Designing an antibody Fv against the biofilm growth-associated repressor

Target, the biofilm growth-associated repressor: MVGQIMRAMQNDQIVETNVMDLMQMKSRVIDVADVLKTLSHPDRLFVLCQLVDGEQGAGQLQSNSNLSQSAFSQHLTVLKKAGLVDIRKESQHVYYSLKDERVVSLISQLHNLYCH

Starting Fv, numbered sequentially along each chain: VH: EVKLHQSGAELVNPGASVKISCKAPGYTFTSHTMEWVKQRPGHGLEWIGEINIQSGYTNYNEKFKDKATFTADTSSNTAYMQLSSLTSDDSAVYYCAKGRSVYWGQGTTVTVSS VL: DIELTQSPSSMYASLGERVTITCKASQDVVFLLNWFQQKPGKSPKTLIYHATNLMDGVPSRFSGSGSGQDYSLIISSLEFEDMGIYYCLQKRDRKGTFGGGTKLELK

The two are predicted to dock like this:
């Protein structure tokens, strides 16, 4: 398929389809790169690793991080804006969870490959 | 070594309730979920649901949402599953399992008299 | 709800043989699939977590692979202690479903 794209086989529909496929792939690569950029911070990655097996309270996450409240809050804001975590409020407690199953799987596989 | 110890076998009457315990020493209890599984002879394994020990949040298999209730006592590192309105279909071995653990609890046999 | 179909439902294999057990999901489970072994009269034992992660203390002859809807458990060289029933479990959306099981017997 890829090698045949460059032949310009006289079918404009085939060429247009291949261009659309490449543009969609490029867009997805940009999205993936943005996720990796967000994950590159050790404190943010550590928060995400704690969430692989379910939601955790904000107080527990901060306590485990050894971060000031303001530094912790800034990192969670970045994670929320990046679409990597969700927030659930119950009474006086705030709980964080991973946004969706793709995030869960990604963090779990990173943990498996590099953390012992 | 993480090992889960479940309460002993139960022989109960139809319509009654039973509460199974799962003691979980040797790890940080509040940092993990606890899952519950049913096994009847010839029926394989059925996932009942899970509880997040820290938050108390539960996810039940729809089939069991009116049958099973999960609780936990963090002071004793013990998770509980209560089964209500017992029928013969509830006769089974019940397991607890900690997420990301090789070993499960040893199982609790519940027998509902016919 | 997501259904899991294990194949085969039972099989015979010889010592030293490579064994493959498959688990097909009705929809994409995004690697959130676990494998378990159960020997007669014993509780289940977790072998593989999230498709490919070999649990500590599980022999290296066990491995997992797959993606999307199609997953496999592989025993590279069958040993006598590997006889039993194998189950897959998917946990997409934190709602679990077990496969029907695969009984592995000595030929």
């Amino acid at each position: 398929m890829v090698g045949q794209i460059m032949r310009a086989m006289q079918n404009d529909q085939i060429v247009e389809t291949n261009v659309m496929d490449l543009m969609q792939m490029k867009s997805r690569v940009i999205d993936v790169a943005d996720v990796l950029k967000t994950l590159s911070h050790p404190d943010r990655l550590f928060v995400l690793c704690q969430l692989v097996d379910g939601e955790q309270g904000a107080g527990q996450l901060q306590s485990n991080s050894n971060l000031s409240q303001s530094a912790f809050s800034q990192h969670l804001t970045v994670l929320k804006k990046a679409g990597l975590v969700d927030i659930r409020k119950e009474s006086q407690h705030v709980y964080y969870s991973l946004k969706d199953e793709r995030v869960v799987s990604l963090i779990s596989q990173l943990h498996n490959l590099y953390c012992h | 070594e993480v090992k889960l110890h479940q309460s002993g076998a139960e022989l109960v009457n139809p319509g009654a309730s039973v509460k199974i315990s799962c003691k979980a020493p040797g790890y940080t209890f509040t940092s993990h979920t606890m899952e519950w599984v049913k096994q009847r002879p010839g029926h394989g394994l059925e996932w009942i649901g899970e509880i997040n020990i820290q938050s108390g949040y539960t996810n039940y298999n729809e089939k069991f949402k009116d049958k099973a209730t999960f609780t936990a006592d963090t002071s004793s590192n013990t998770a509980y599953m209560q089964l209500s309105s017992l029928t013969s279909d509830d006769s089974a071995v019940y397991y607890c399992a900690k997420g990301r653990s090789v070993y499960w609890g040893q199982g609790t046999t519940v027998t509902v008299s016919s | 709800d997501i259904e899991l179909t294990q194949s085969p439902s039972s099989m015979y294999a010889s010592l030293g043989e490579r064994v493959t057990i498959t688990c097909k999901a009705s929809q994409d489970v995004v690697f959130l699939l676990n494998w378990f072994q159960q020997k007669p009269g014993k509780s289940p034992k977790t072998l593989i977590y999230h498709a490919t992660n070999l649990m500590d203390g599980v022999p290296s002859r066990f491995s997992g692979s797959g993606s999307g809807q199609d997953y496999s458990l592989i025993i590279s060289s069958l040993e006598f202690e590997d006889m039993g029933i194998y189950y897959c479990l998917q946990k997409r959306d934190r709602k679990g479903t077990f496969g029907g099981g695969t009984k592995l017997e000595l030929k």

Every structure and outcome here reflects how a prediction sees the interface, and none was measured in a laboratory.

1. Q: How does the starting design respond to heavy Gln54Arg with light Arg92Lys/Arg94Tyr? A: The variant scores far below it, so the start remains the incumbent. Heavy Gln54 in CDR-H2 originally hydrogen-bonds to target Gln56 and the Gly57 backbone. In CDR-L3, light Arg92 rests against target Glu101 and light Arg94 bonds to the target Asp53 backbone. The variant cannot be placed reliably, so disruption of these polar contacts is only a plausible cause.

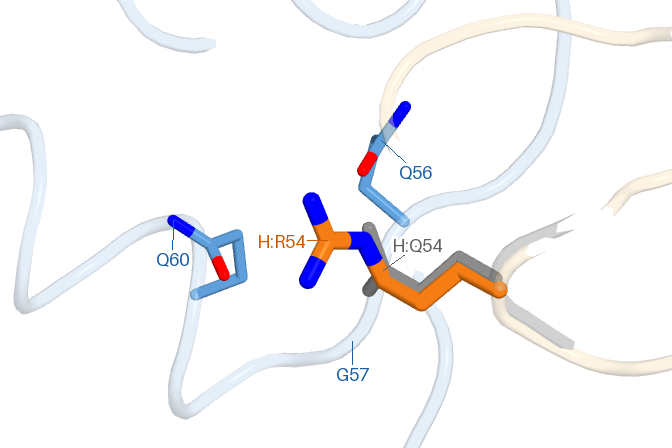
Heavy Gln54Arg is laid onto the earlier pose near target Gln56, Gly57 and Gln60, with the old side chain gray, the new one orange and target residues blue. Here and below, any dashes link polar atoms that lie close in one sampled model; some don't hold up in repeat predictions, and the text doesn't count them.

2. Q: What happens with heavy Arg100Lys and light Phe31Ala? A: The modelled interface deteriorates sharply, leaving no dependable pose. In the incumbent, heavy Arg100 of CDR-H3 lies against target Asp53, while light Phe31 of CDR-L1 grazes target Ser105 and Gln109. Lysine keeps the charge but lacks arginine's broad, flat tip, and alanine removes an aromatic ring. Either loss could matter.

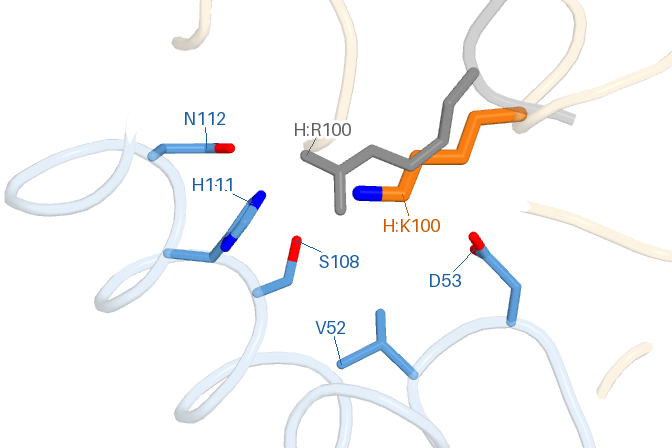
Heavy Arg100Lys is overlaid on the earlier pose with target Val52, Asp53, Ser108, His111 and Asn112.

3. Q: Where does heavy Thr33Leu/Tyr57Phe with light Asp93Trp rank? A: It ranks far lower. Light Asp93 sits near the like-charged target Glu101, but also hydrogen-bonds to it through its own backbone. Heavy Thr33 only brushes target Asp53, as heavy Tyr57 does target Glu55 and Arg88. All these replacements add hydrophobic character opposite charged residues, which may suit them poorly, though no trustworthy pose is available to confirm it.

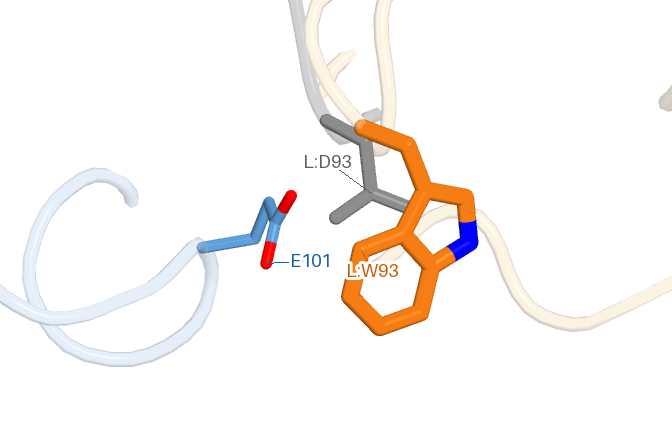
Light Asp93Trp is shown with target Glu101.

4. Q: How does heavy Gln54Glu with light Val30Ile/Phe31Asn fare? A: It badly underperforms in silico, and its placement is uncertain. Glutamate lacks the hydrogen-bond donor that heavy Gln54 can offer near target Gln56 and Gly57. Light Val30 leans on target Arg102, and isoleucine is a modest enlargement there, whereas asparagine makes light position 31 polar. The individual effects cannot be separated.

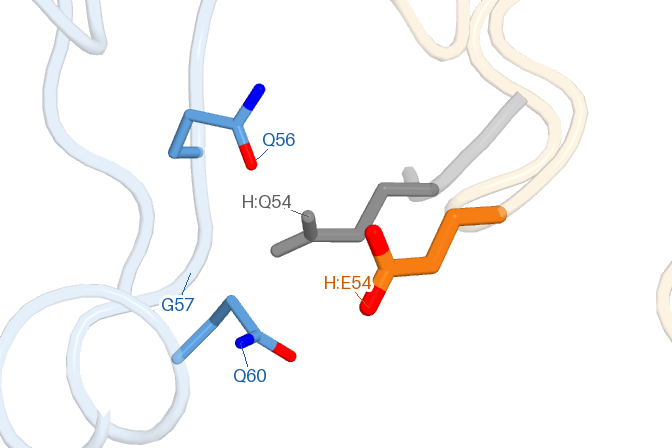
Heavy Gln54Glu is superimposed on the earlier pose beside target Gln56, Gly57 and Gln60.

5. Q: What comes of heavy His32Lys/Tyr57Arg with light Val30Ile/Phe31Leu? A: This variant scores above the start and becomes the incumbent. Heavy Arg57 forms a salt bridge with target Glu55, which tyrosine only skimmed, despite approaching the positive target Arg88. Light Ile30 keeps valine's contacts and adds target Glu101, and light Leu31 settles against target Gln109. Heavy position 32 has no steady contact before or after. Elsewhere, heavy Thr33 gains a hydrogen bond to the target Asp53 backbone, while heavy Gln54 loses its hold on target Gln56. Charge pairing and closer packing probably both contribute.

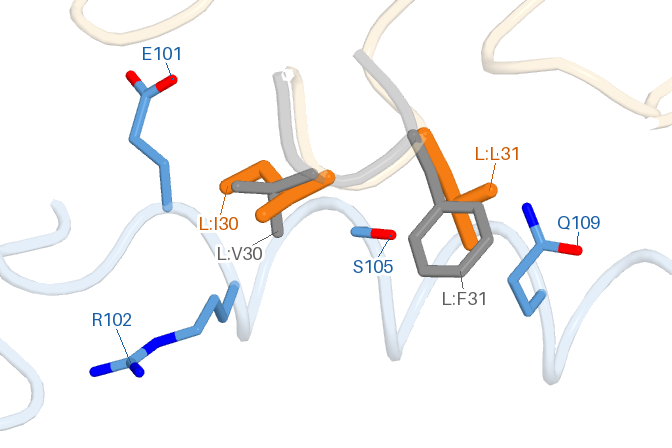
Light Val30Ile/Phe31Leu is shown with target Glu101, Arg102, Ser105 and Gln109.

6. Q: What is the effect of heavy Ser31Glu with light Tyr49His? A: The pair is computed to be strongly unfavorable, and yields no reliable pose. In the incumbent, heavy Ser31 of CDR-H1 hydrogen-bonds to target Asp53, so a longer, negative side chain there would be expected to repel its partner. Light Tyr49, a framework residue, is only in glancing contact with target Val52, Asp53 and Ser108, but its replacement may also count.

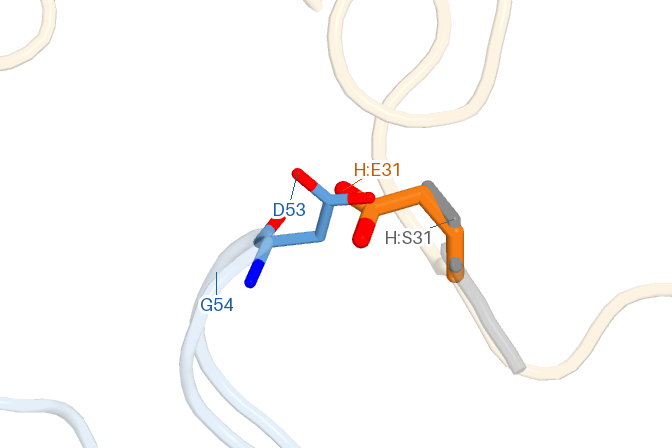
Heavy Ser31Glu is laid onto the earlier pose near target Asp53 and Gly54.

7. Q: How does heavy Thr33Ile/Arg100Gln with light Asn53Arg compare? A: It falls far below the incumbent. There, heavy Arg100 makes a salt bridge with target Asp53 and a hydrogen bond to the target Val52 backbone, and neutral glutamine cannot keep the charge pairing. Heavy Thr33 and light Asn53 of CDR-L2 bond to the target backbone at Asp53 and Ser108, respectively. These links may suffer too, but the new complex is too uncertain to tell.

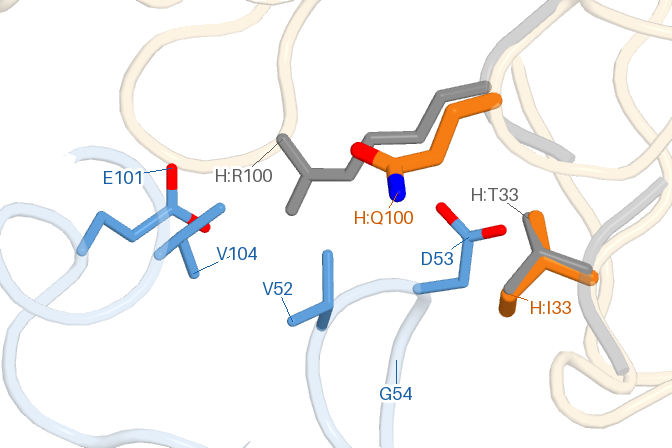
Heavy Thr33Ile/Arg100Gln is overlaid on the earlier pose with target Val52, Asp53, Gly54, Glu101 and Val104.

8. Q: What does heavy Phe29Ile/Thr33Asn do? A: It ranks about level with the incumbent and is not kept. Heavy Asn33 preserves threonine's hydrogen bond to the target Asp53 backbone, suggesting that either small polar residue can serve. Heavy position 29 makes no lasting contact in either form. Light Arg94 loses its bond to the same target backbone with no evident net cost.

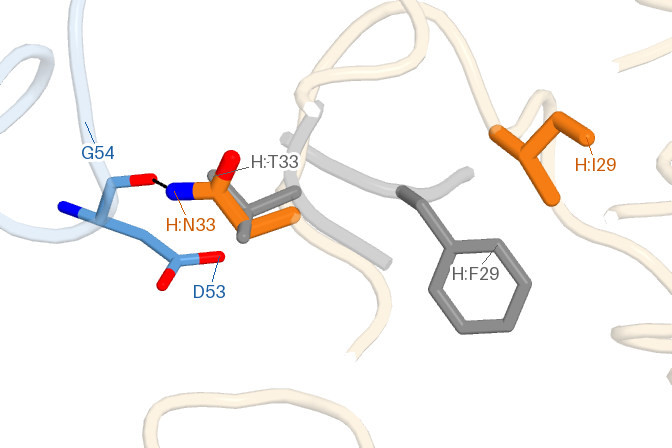
Heavy Phe29Ile/Thr33Asn is shown with target Asp53 and Gly54.

9. Q: What follows from light Leu31Asn/Leu32Gly? A: The modelled interface deteriorates. Light Leu32 nestles against Glu101, Val104 and Ser105 on a target helix, and glycine holds none of them. Light Asn31 merely brushes target Ser105, where leucine rested on target Gln109. Light His50 and Thr52 also lose their hydrogen bonds to target Gln109. New contacts, including a bond from light Tyr49 to target Asn112, apparently do not make up for these losses.

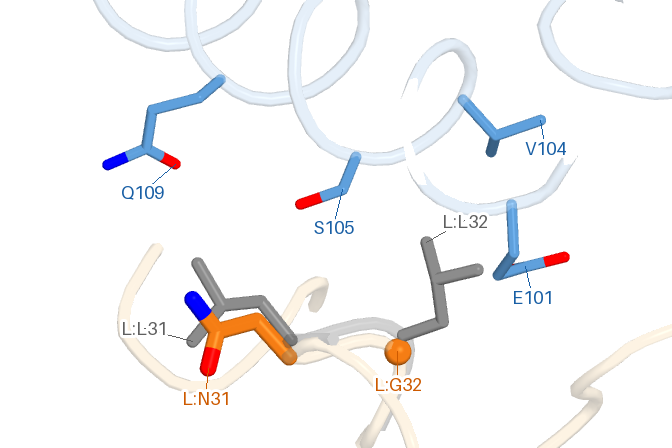
Light Leu31Asn/Leu32Gly appears with target Glu101, Val104, Ser105 and Gln109.

10. Q: Where does heavy Phe29Ile/Thr33Asn/Gly99Ala land? A: It scores about the same, and the incumbent stays. Heavy Ile29 now reaches target Asn64, but heavy Asn33 only skims target Asp53 and Gly54, without threonine's hydrogen bond. Heavy Ala99 in CDR-H3 grazes target Asp53 just as glycine does. The gain and the loss may cancel.

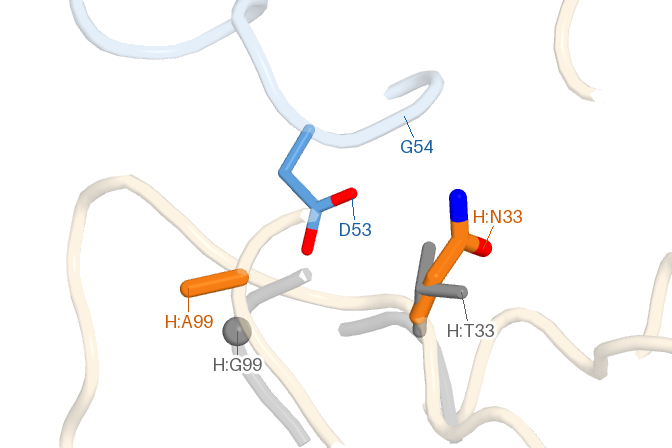
Heavy Thr33Asn/Gly99Ala appears with target Asp53 and Gly54.

11. Q: How does heavy Ser31Thr/Arg100Phe with light Leu31Asn/His50Asn perform? A: It underperforms in silico by a wide margin, with no credible pose. Phenylalanine cannot reproduce the salt bridge from heavy Arg100 to target Asp53, and threonine adds bulk where heavy Ser31 meets that aspartate. Light His50 hydrogen-bonds to target Ser108 and light Leu31 lies on target Gln109, contacts that asparagine may not maintain. Both patches could be disturbed at once.

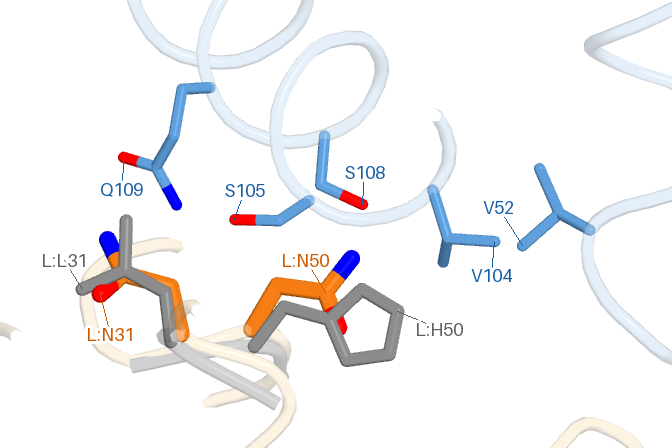
Light Leu31Asn/His50Asn is superimposed on the earlier pose with target Val52, Val104, Ser105, Ser108 and Gln109.

12. Q: What about heavy Ser31Asn with light Leu32Arg/Tyr49Gly/Asn53Ala? A: This combination ranks much lower and has no settled position on the target. A long, charged arginine may fit poorly where light Leu32 meets target Val104, even with target Glu101 nearby. Alanine removes the amide of light Asn53 beside target Ser108 and Asn112, glycine strips away the light Tyr49 ring, and the bond from heavy Ser31 to target Asp53 is also at risk.

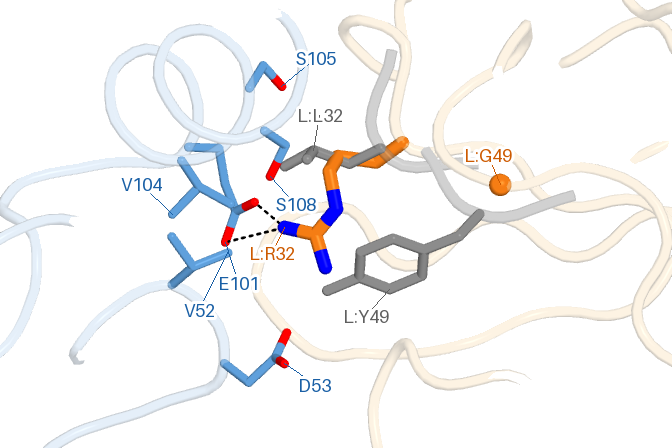
Light Leu32Arg/Tyr49Gly is shown with target Val52, Asp53, Glu101, Val104, Ser105 and Ser108.

13. Q: What results from light Leu32Phe/Tyr49Ser/Thr52Asp? A: The set is computed to be highly unfavorable. Phenylalanine is hydrophobic like light Leu32, but its rigid ring may not fit the same spot on the target helix. Aspartate replaces light Thr52, which hydrogen-bonds to target Gln109, and serine shrinks the peripheral light Tyr49. Without a firm pose, the cause stays open.

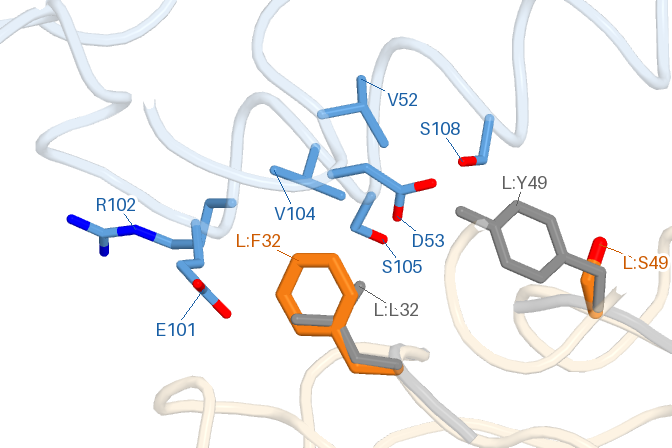
Light Leu32Phe/Tyr49Ser is laid onto the earlier pose near target residues including Val52, Asp53, Glu101, Val104 and Ser105.

14. Q: How does heavy Thr33Asn/Gly99Asn fare? A: It outperforms the incumbent in silico, and both replacements carry forward. Heavy Asn99 presses against target Asp53, which glycine hardly reached, while heavy Asn33 retains the bond to that residue's backbone. Heavy Arg100 gains contact with target Val104, and light Arg94 loses its bond to the target Asp53 backbone. Since rounds 8 and 10 include heavy Thr33Asn without a gain, heavy Asn99 is the likelier contributor, though it is never tested alone.

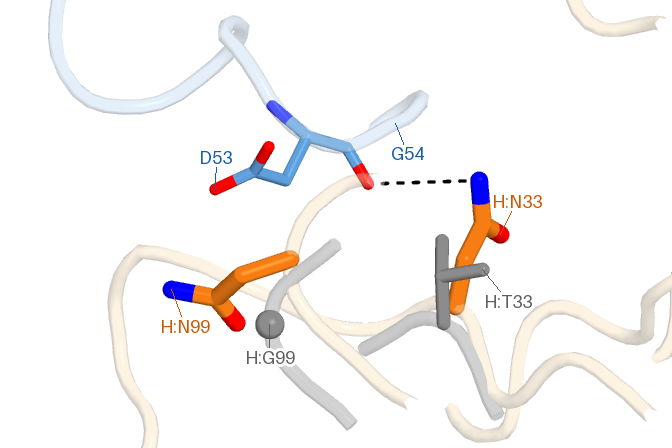
Heavy Thr33Asn/Gly99Asn is shown with target Asp53 and Gly54.

15. Q: What happens with light Leu32Glu/Tyr49Lys/Arg94Tyr? A: The variant scores far below the incumbent and cannot be positioned with confidence. Glutamate at light position 32 would trade leucine's hydrophobic packing for a negative charge beside target Glu101, a likely mismatch. By now light Tyr49 only grazes target His111, and light Arg94 loosely borders target Asp53 and Glu101, but the charge changes at those positions could matter as well.

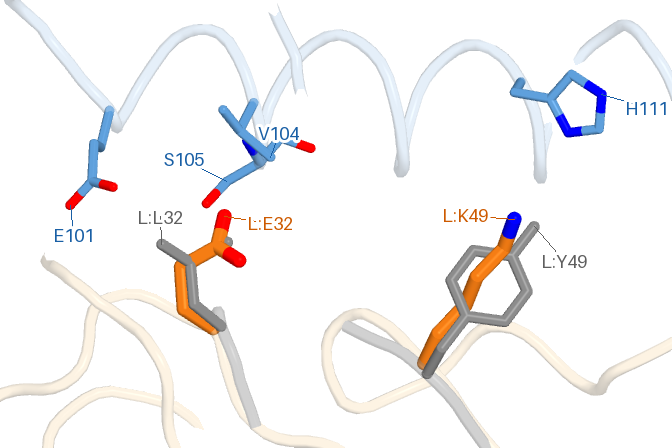
Light Leu32Glu/Tyr49Lys is overlaid on the earlier pose with target Glu101, Val104, Ser105 and His111.

16. Q: What is the effect of heavy Phe29Ile/Ile53Leu/Ser101Ile? A: The modelled interface improves, giving a new incumbent. Heavy Ile29 sits against target Gln50, whereas phenylalanine only brushed target Gln56 and Asn64. Heavy Thr30 and Lys32 gain backbone-to-backbone hydrogen bonds with target Asp53, although heavy Asn33 loses its bond there and the like-charged heavy Glu50 comes close. Heavy positions 53 and 101 have no steady contact before or after. CDR-H1 may have shifted, but heavy Phe29Ile also appears in level rounds 8 and 10, so it cannot take sole credit.

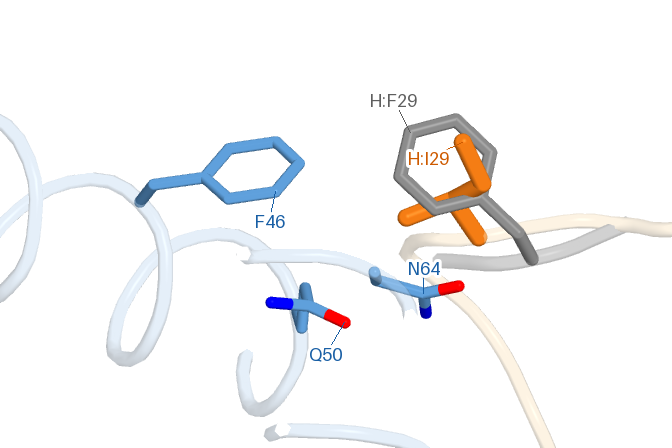
Heavy Phe29Ile appears with target Phe46, Gln50 and Asn64.

The round 16 design is the best overall, ranking far higher than the start with a confidently predicted interface. It carries heavy Phe29Ile/His32Lys/Thr33Asn/Ile53Leu/Tyr57Arg/Gly99Asn/Ser101Ile and light Val30Ile/Phe31Leu.

Final Fv: VH: EVKLHQSGAELVNPGASVKISCKAPGYTITSKNMEWVKQRPGHGLEWIGEINLQSGRTNYNEKFKDKATFTADTSSNTAYMQLSSLTSDDSAVYYCAKNRIVYWGQGTTVTVSS VL: DIELTQSPSSMYASLGERVTITCKASQDVILLLNWFQQKPGKSPKTLIYHATNLMDGVPSRFSGSGSGQDYSLIISSLEFEDMGIYYCLQKRDRKGTFGGGTKLELK

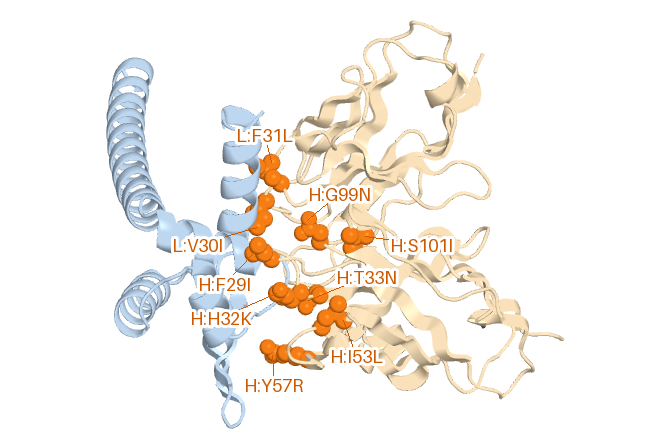
The whole final complex shows the target in pale blue, the binder in pale orange and side chains that differ from the start as orange spheres.

The predictions favor a binder that surrounds the target loop at Asp53 with polar partners: a small hydroxyl at heavy Ser31, and backbone hydrogen bonds from heavy Thr30, Lys32 and Asn99. They also favor arginines facing the target's acids. In the final model, heavy Arg57 pairs with target Glu55, heavy Arg100 with target Glu101, and light Arg94 with target Asp53. Neutral, polar heavy Asn52, Gln54 and Ser55 hold the target stretch from Glu55 to Gly57.

Along the target helix from Glu101 to Asn112, the predictions favor aliphatic side chains at light Ile30, Leu31 and Leu32, followed by hydrogen-bonding residues at light His50, Thr52 and Asn53. They disfavor variants that replace light Leu32, heavy Arg100, heavy Ser31 or heavy Gln54, put asparagine at light position 31, or add an acid facing target Asp53 or Glu101. Because every round combines replacements, these preferences are inferred from recurring patterns.